# Reading a nanobody interface on a DUF3805 protein

A tyrosine sits on a strand of our target, a DUF3805 domain-containing protein from Gammaproteobacteria, in a stretch of surface that mixes aromatic and acidic side chains. What does such a surface ask of a nanobody? Every structure and outcome here is a computer prediction, untested by experiment.

Target sequence: MQMLETDWWTIELPPEWEAEQDDEVVVIEDEDGVSCIEISSLVREDGVVSDADLAGFSLDLREEGHTSRPVSVGAWRGELFVHDDAEHHWREWFLRQGGHFVYIAYHCLLEHKHMDDAAVDEILATLEPRNAA

Starting nanobody: QVQLVESGGGSVQPGGSLRLSCVVSGYTSRIKYYGWFRQVPGKGLEWVSGINKMFGNTYYADSVKGRFTISQDNAKNTVYLQMNSLKPEDTAMYYCAASDRLLYRGGGYDYWGKGTQVTVSS

Co-folded model of the target and the binder:
């Protein structure tokens, strides 16, 4: 296990998963190229991230008819959208903890659907906010 | 299933300004980044600017920083590139692009427009 540290959060990765960071965005892929996890985040300095904030960030998905379910991922809570398009299977999380917001998009080709679900869930369970205010 | 249509190109003298627009249609819920690229004939494609659709963070190539501004109006599904203090070396075909991936602000975009020509000459 290797810890990846950003200014906003930390996550633990198994050795077969590699990450690239570009500013506020982190892309995590397994070495077999089956699965991709993309994480973007935002920190509010003077308050908490609200359910209204989450609804605003997910508006496009809801307007296109996608539905969500409430979830908890470690210390984070929020909403999960699960849906397929013509080529890919998607799991998209809109999560908050205090003043922290993270958006997580997992995707794989439809033919690989569910192959890495347990590994992805285990990785995301290690996601923790940094510098809690 | 995502289409991008650029407009606003044209001819202008050095020091002038142009505003490019890119109207996006189709299933936009998966789009994570918009970008502008440009290409001089016989040269490679150059990334100019990008914007994170969800958070609105903006990014620029060093050659345009301070002169160009990318923006978006998600209610209209439109991306803009305001180009000020134009120079002859800005002459190129400008392309709007969109990506389903968060990390591809410097390349690897999935959807492309047909381009709009910008010509800066005395």
């Amino acid at each position: 296990m290797q810890m990846l540290e950003t200014d906003w959060w930390t996550i633990e990765l198994p050795p077969e998963w590699e990450a690239e960071q570009d500013d506020e965005v982190v892309v995590i892929e397994d070495e077999d190229g089956v699965s991709c996890i993309e994480i973007s985040s935002l920190v509010r300095e003077d308050g908490v991230v609200s359910d209204a904030d989450l609804a605003g960030f997910s508006l496009d998905l809801r307007e296109e008819g996608h539905t969500s379910r409430p979830v908890s991922v470690g210390a984070w809570r929020g909403e999960l959208f699960v849906h397929d398009d013509a080529e890919h299977h998607w799991r998209e999380w809109f999560l908050r903890q205090g003043g922290h917001f993270v958006y997580i998009a997992y995707h794989c080709l439809l033919e690989h659907k569910h192959m890495d679900d347990a590994a992805v869930d285990e990785i995301l369970a290690t996601l923790e906010p940094r510098n809690a205010a | 299933q995502v289409q991008l249509v650029e407009s606003g190109g044209g001819s202008v003298q050095p020091g002038g300004s142009l505003r490019l627009s890119c109207v996006v249609s189709g299933y936009t819920s998966r789009i994570k980044y918009y970008g502008w690229f440009r290409q001089v004939p016989g040269k490679g494609l150059e990334w100019v600017s990008g914007i994170n659709k969800m958070f609105g963070n903006t990014y620029y190539a060093d050659s345009v920083k301070g002169r160009f501004t990318i923006s978006q109006d998600n209610a209209k599904n439109t991306v803009y590139l305001q180009m000020n203090s134009l120079k002859p070396e800005d002459t190129a075909m400008y392309y709007c692009a969109a990506s389903d991936r968060l990390l591809y602000r410097g390349g690897g975009y999935d959807y492309w427009g047909k381009g709009t020509q910008v010509t800066v000459s005395s």

Numbering runs sequentially along each chain, not by an antibody scheme. Mutations are always in the binder, and each candidate is compared with the parent sequence, the best design so far.

## 1. N52S

The starting design has no reliable pose, so we cannot say what its CDR2 residue Asn52 touches. Does N52S make it a less effective binder?

Yes, less effective, by prediction. The pose remains uncertain, so contacts offer no explanation.

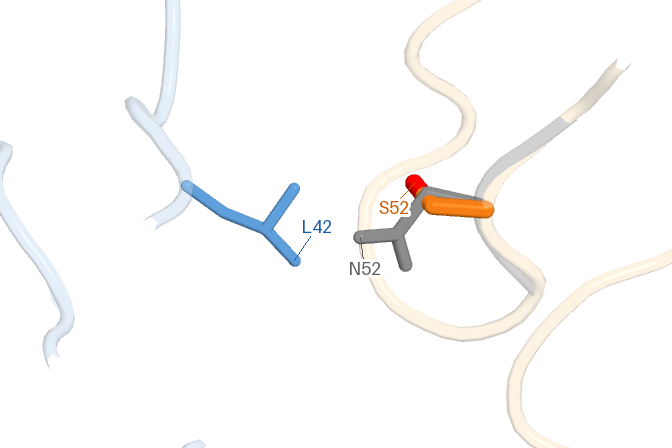
N52S near target Leu42, with the old binder laid onto the new pose, the old side chain gray, the new one orange and target residues blue. Only one of the repeated predictions is pictured each time, with dashes for its possible hydrogen bonds; the discussion ignores those that don't recur across predictions.

## 2. R30V and K32Y

Binder Arg30 and Lys32 lie in CDR1, with no known partners. Do R30V and K32Y give a better, worse or equivalent binder?

A worse one is predicted, again without a settled pose. Giving up positive charge may be costly against an acidic target, but that is conjecture.

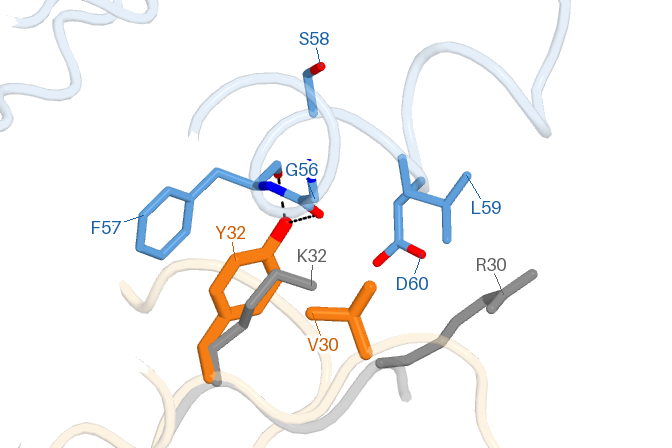
R30V and K32Y near target Phe57 and Asp60, with the old binder laid onto the new pose.

## 3. T28Y, M54E and R105N

Thr28, Met54 and Arg105 lie in the binder's CDR1, CDR2 and CDR3 respectively, their contacts unknown. With T28Y, M54E and R105N, would it hold on more firmly?

No, less firmly, according to the model. No dependable pose emerges, and we cannot single out a mutation.

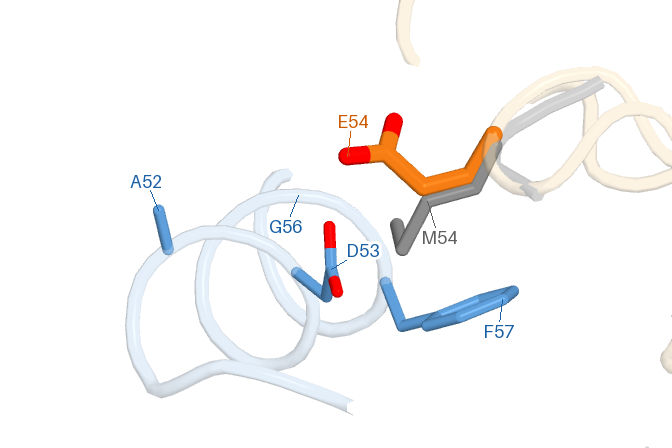
M54E near target Asp53 and Phe57, with the old binder laid onto the new pose.

## 4. Y27S and R30Y

Neither Tyr27 nor Arg30 has an established partner. What affinity change should we expect from Y27S and R30Y in CDR1?

A predicted decrease. The binder's placement is still unresolved, and so is the cause. The starting design remains the parent sequence.

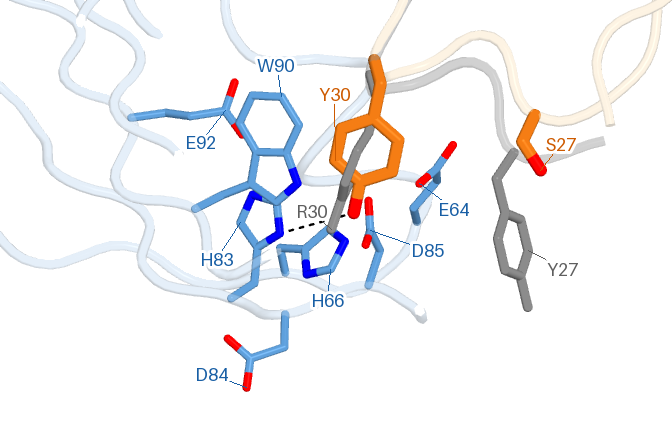
Y27S and R30Y near target Glu64, His66, Asp85 and Trp90.

## 5. M54I

Binder Met54 is flexible and hydrophobic, with no assigned contact. Which way does M54I shift affinity?

Sharply upward, in the prediction. A well-defined pose appears, with Ile54 resting against target Tyr103. A stiffer, branched side chain may fit that aromatic surface better and help steady CDR2. This candidate becomes the parent sequence.

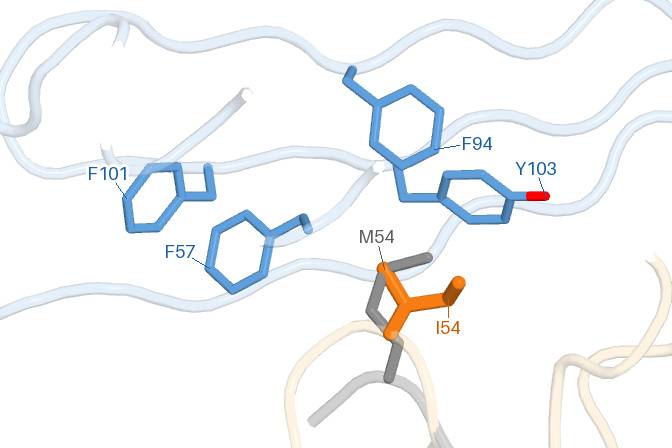
M54I with target Phe57, Phe94, Phe101 and Tyr103.

## 6. F55Y

Next door, binder Phe55 nestles among target Ser40, Ser41, Leu42, Phe57, Phe101, Val102 and Tyr103. Does F55Y make the binder less effective?

Yes, far less effective in the model, which can no longer place it reliably. Tyrosine adds only a hydroxyl, but this largely hydrophobic pocket probably accommodates the extra bulk and polarity poorly. The parent sequence stays.

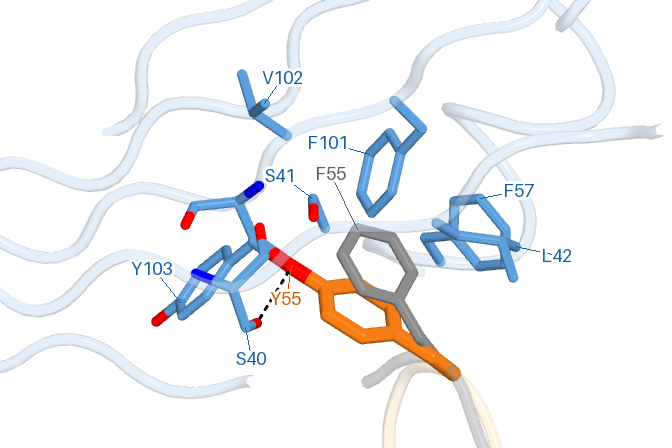
F55Y with target Ser40, Leu42, Phe57, Phe101 and Tyr103.

## 7. T28I and F55Y

Binder Thr28 hydrogen-bonds to target Asp60 and makes a backbone hydrogen bond with Glu64, while Phe55 fills its pocket. Is a candidate with T28I and F55Y better, worse or equivalent?

Far worse, by prediction, and the pose dissolves. Since F55Y does this alone, we learn little about Ile28.

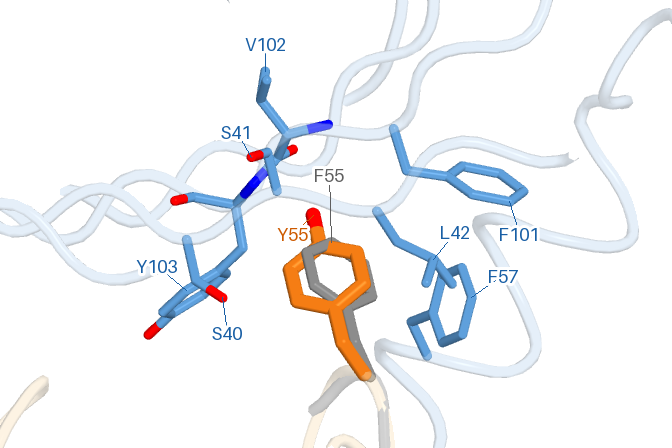
F55Y near target Ser40, Phe57 and Tyr103, with the variant laid onto the earlier design's pose.

## 8. R101G

In CDR3, Arg101 lies against target Glu38 and His107 and forms a salt bridge with Glu38. Would R101G give a firmer hold?

No, the predicted hold is much weaker. Gly101 keeps no lasting contact and the binder shifts, losing the hydrogen bonds from Thr28 to target Asp60 and Glu64, and from Asn52 to target Glu24. The arginine seems to anchor the whole arrangement, so the parent sequence keeps it.

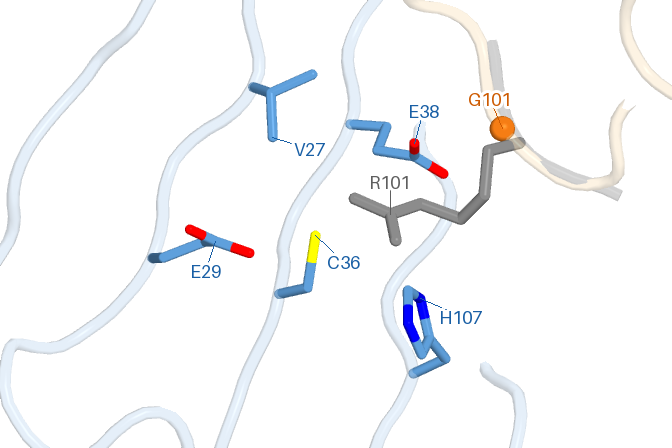
R101G with target Glu29, Cys36, Glu38 and His107.

## 9. T28I, D100I and L103R

Binder Thr28 bonds to target Asp60 and Glu64. In CDR3, Asp100 grazes target Trp90, and Leu103 has no regular partner. What affinity change follows from T28I, D100I and L103R?

A predicted increase. Ile28 gives up the bond to Asp60 but keeps the backbone bond with Glu64. Ile100 only brushes Glu38 and Trp90, and Arg103 finds no partner. Elsewhere, binder Lys32 gains a salt bridge with target Glu92. A more positive binder plausibly suits this acidic surface, though no single mutation can take the credit. All three enter the parent sequence.

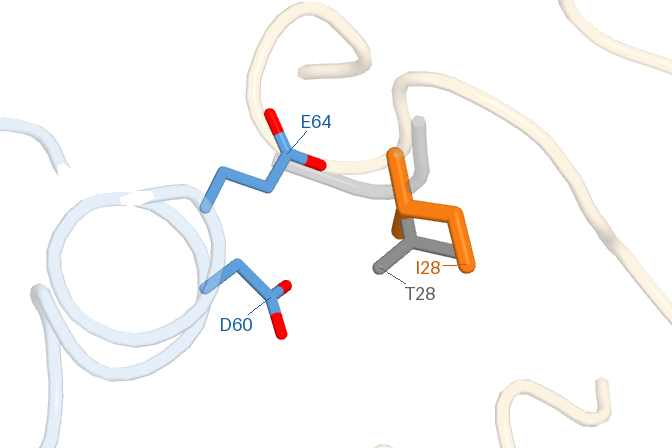
T28I with target Asp60 and Glu64.

## 10. I28W, S29L and K32H

In CDR1, Ile28 and Ser29 make backbone bonds with target Glu64. Ser29 also bonds to it through its side chain and sits against Asp60 and Leu61, while Lys32 pairs with target Glu92 and touches Tyr103. Which way do I28W, S29L and K32H move affinity?

Steeply downward, the model predicts, with no trustworthy pose left. Added bulk may crowd the target helix, and a mostly neutral histidine is a poor substitute in a salt bridge. The parent sequence stands.

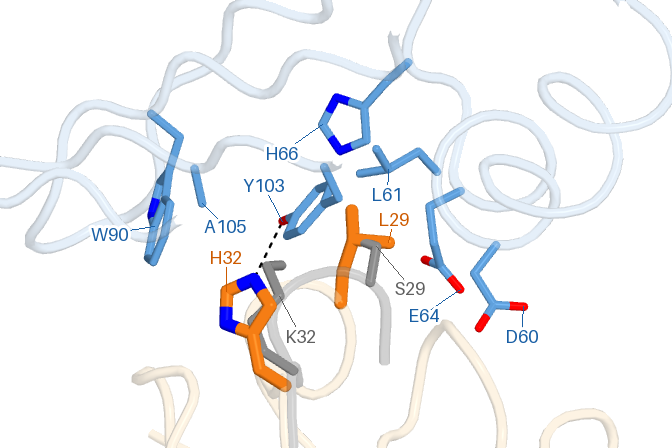
S29L and K32H with target Asp60, Leu61, Glu64, Trp90 and Tyr103.

## 11. R30S and Y33V

Binder Arg30 forms a salt bridge with target Asp85, while Tyr33 makes no consistent contact. Do these CDR1 mutations, R30S and Y33V, make the binder less effective?

No, it is predicted to be more effective, although neither new residue engages the target. Binder Ile54 now reaches target Phe57, and binder Tyr104 trades a hydrogen bond to Asp23 for bonding and packing with Glu24. The smaller side chains may let the loops settle better. Both join the parent sequence.

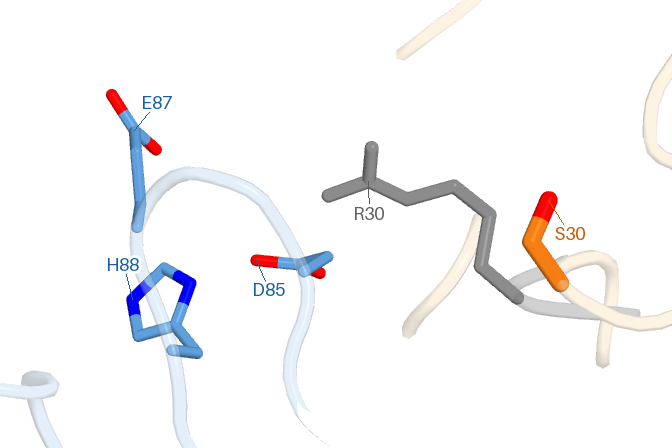
R30S with target Asp85, Glu87 and His88.

## 12. N52L, F55Y and G108S

Binder Asn52 hydrogen-bonds to target Glu24 and Ser40, Phe55 occupies the pocket, and Gly108 in CDR3 has no steady partner. Is the N52L, F55Y and G108S candidate better, worse or equivalent?

Worse, in the model. Leu52 touches Val25 but lacks asparagine's bonds, and Ser108 stays unengaged. Tyr55 bonds to the Ser40 backbone while losing Val102 and Tyr103. Binder Lys32 and Ile54 gain packing, but Leu102 leaves target Val25 and Tyr104 leaves Glu24. The losses apparently outweigh the gains, and the parent sequence is unchanged.

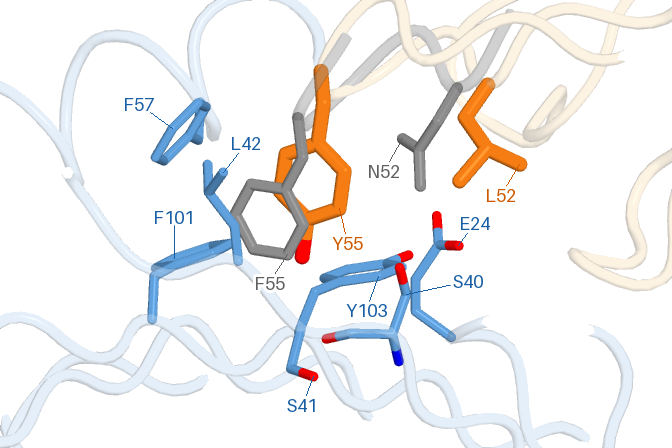
N52L and F55Y with target Glu24, Ser40, Phe57 and Tyr103.

## 13. F55Y and G106L

Binder Phe55 sits in its pocket, and Gly106 in CDR3 makes no persistent contact. Would F55Y with G106L tighten the grip?

No, the predicted grip is far looser. Leu106 meets target Glu20 and Asp22, with a backbone bond to the latter. Tyr55 bonds to Glu24 and Ser40 but leaves Ser41, Val102 and Tyr103, and CDR1 loses its backbone bonds with Glu64. The hydroxyl may find partners only by unseating the ring. Neither mutation is kept.

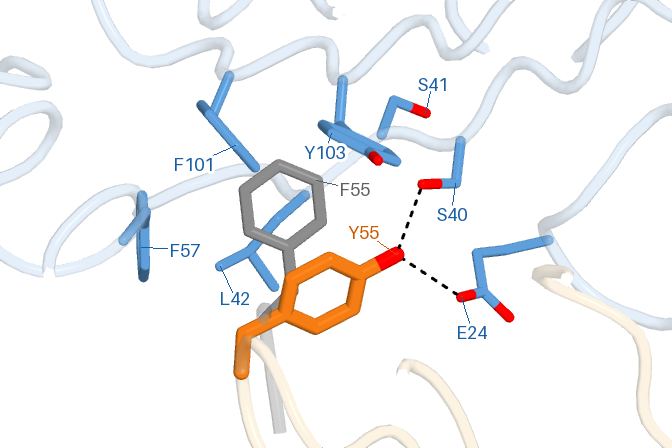
F55Y with target Glu24, Ser40, Leu42, Phe57 and Phe101.

## 14. S29Y, N52H and Y59K

Binder Ser29 lies against target Asp60, Leu61 and Glu64, bonding to the last. In CDR2, Asn52 links Glu24 and Ser40, while Tyr59 rests on Asp23 and Glu24 and bonds to Glu24. What happens to affinity with S29Y, N52H and Y59K?

A large decrease is predicted. Tyr29 still bonds to Glu64, but loses Leu61, and the backbone bonds at binder positions 28 and 29 vanish. His52 keeps only Ser40, and Lys59 pairs with Asp23 but leaves Glu24. Despite new CDR1 contacts with target His83, Asp85 and Trp90, disturbing both the helix and the Glu24 region probably costs too much. We keep the parent sequence.

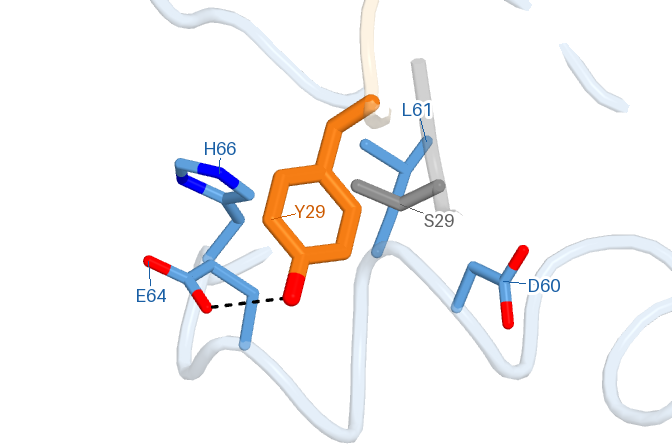
S29Y with target Asp60, Leu61, Glu64 and His66.

## 15. I28P, I100L and R105Q

Binder Ile28 makes its backbone bond with target Glu64, Ile100 skims Trp90, and Arg105 forms salt bridges with Asp22 and Asp23. Which way do I28P, I100L and R105Q shift affinity?

Neither way, as far as the model can tell. Pro28 merely brushes Asp60 and Glu64, Leu100 skims Trp90, and Gln105 hardly reaches Asp22. Binder Ile54 also loses target Phe57. These contacts may be individually dispensable, since exposed salt bridges often contribute little. The parent sequence is retained.

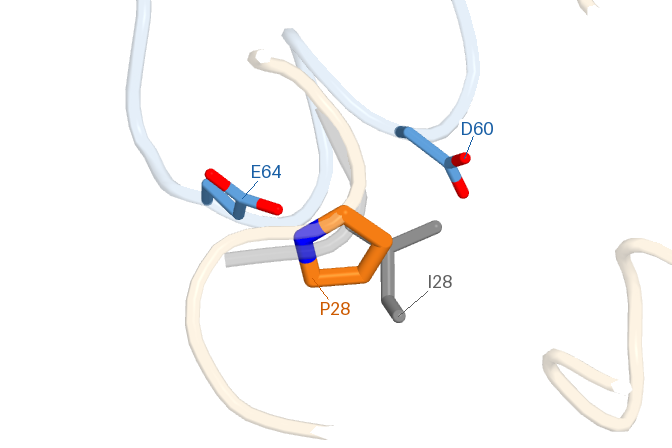
I28P with target Asp60 and Glu64.

## 16. S29V, F55Y and N57D

Binder Ser29 holds the helix at target Glu64, Phe55 fills the pocket, and Asn57 in CDR2 touches target Glu24. Do S29V, F55Y and N57D make the binder less effective?

Yes, much less effective by prediction, with no dependable pose. F55Y could be enough, though losing serine's hydroxyl and placing an acid beside Glu24 may add to the damage.

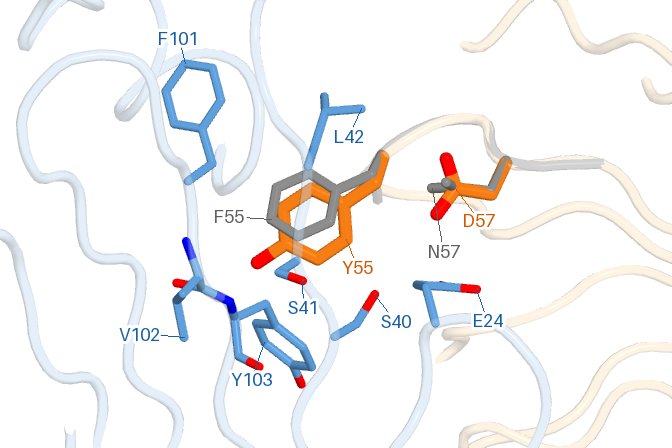
F55Y and N57D near target Glu24, Ser40 and Tyr103, with the variant laid onto the earlier design's pose.

## What does this target want?

The best design is candidate 11, carrying T28I, R30S, Y33V, M54I, D100I and L103R. It is predicted to bind far better than the start, with a confidently modelled interface.

Final nanobody: QVQLVESGGGSVQPGGSLRLSCVVSGYISSIKVYGWFRQVPGKGLEWVSGINKIFGNTYYADSVKGRFTISQDNAKNTVYLQMNSLKPEDTAMYYCAASIRLRYRGGGYDYWGKGTQVTVSS

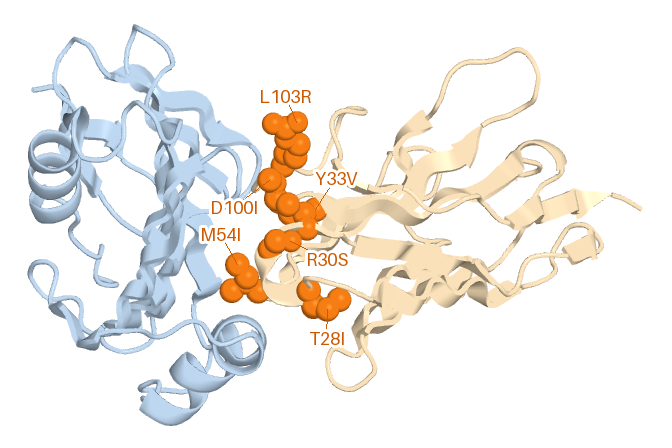
The final complex, with the target pale blue, the binder pale orange and side chains that differ from the start as orange spheres.

The predictions favor a hydrophobic center, with binder Ile54 against target Phe57 and Tyr103, and Phe55 in the adjoining pocket. They also favor arginine at binder position 101, paired with target Glu38. Single mutations support all three choices.

Around that center, the evidence comes mostly from combined mutations and modelled contacts. It favors a small, polar Ser29 against target Glu64, Asn52 linking Glu24 and Ser40, and the binder's Tyr59 and Tyr104 around Glu24. Binder Lys32 and Lys53 meet target Glu92 and Asp60, and Leu102 covers Val25 and Tyr103. Not every charge matters, since the salt bridges of binder Arg30 and Arg105 appear expendable.

The predictions argue against tyrosine at binder position 55 and glycine at 101, and more tentatively against larger residues at 29 or replacing Lys32 or Asn52. New contacts are no bargain if they unseat the binder from the pocket or the helix.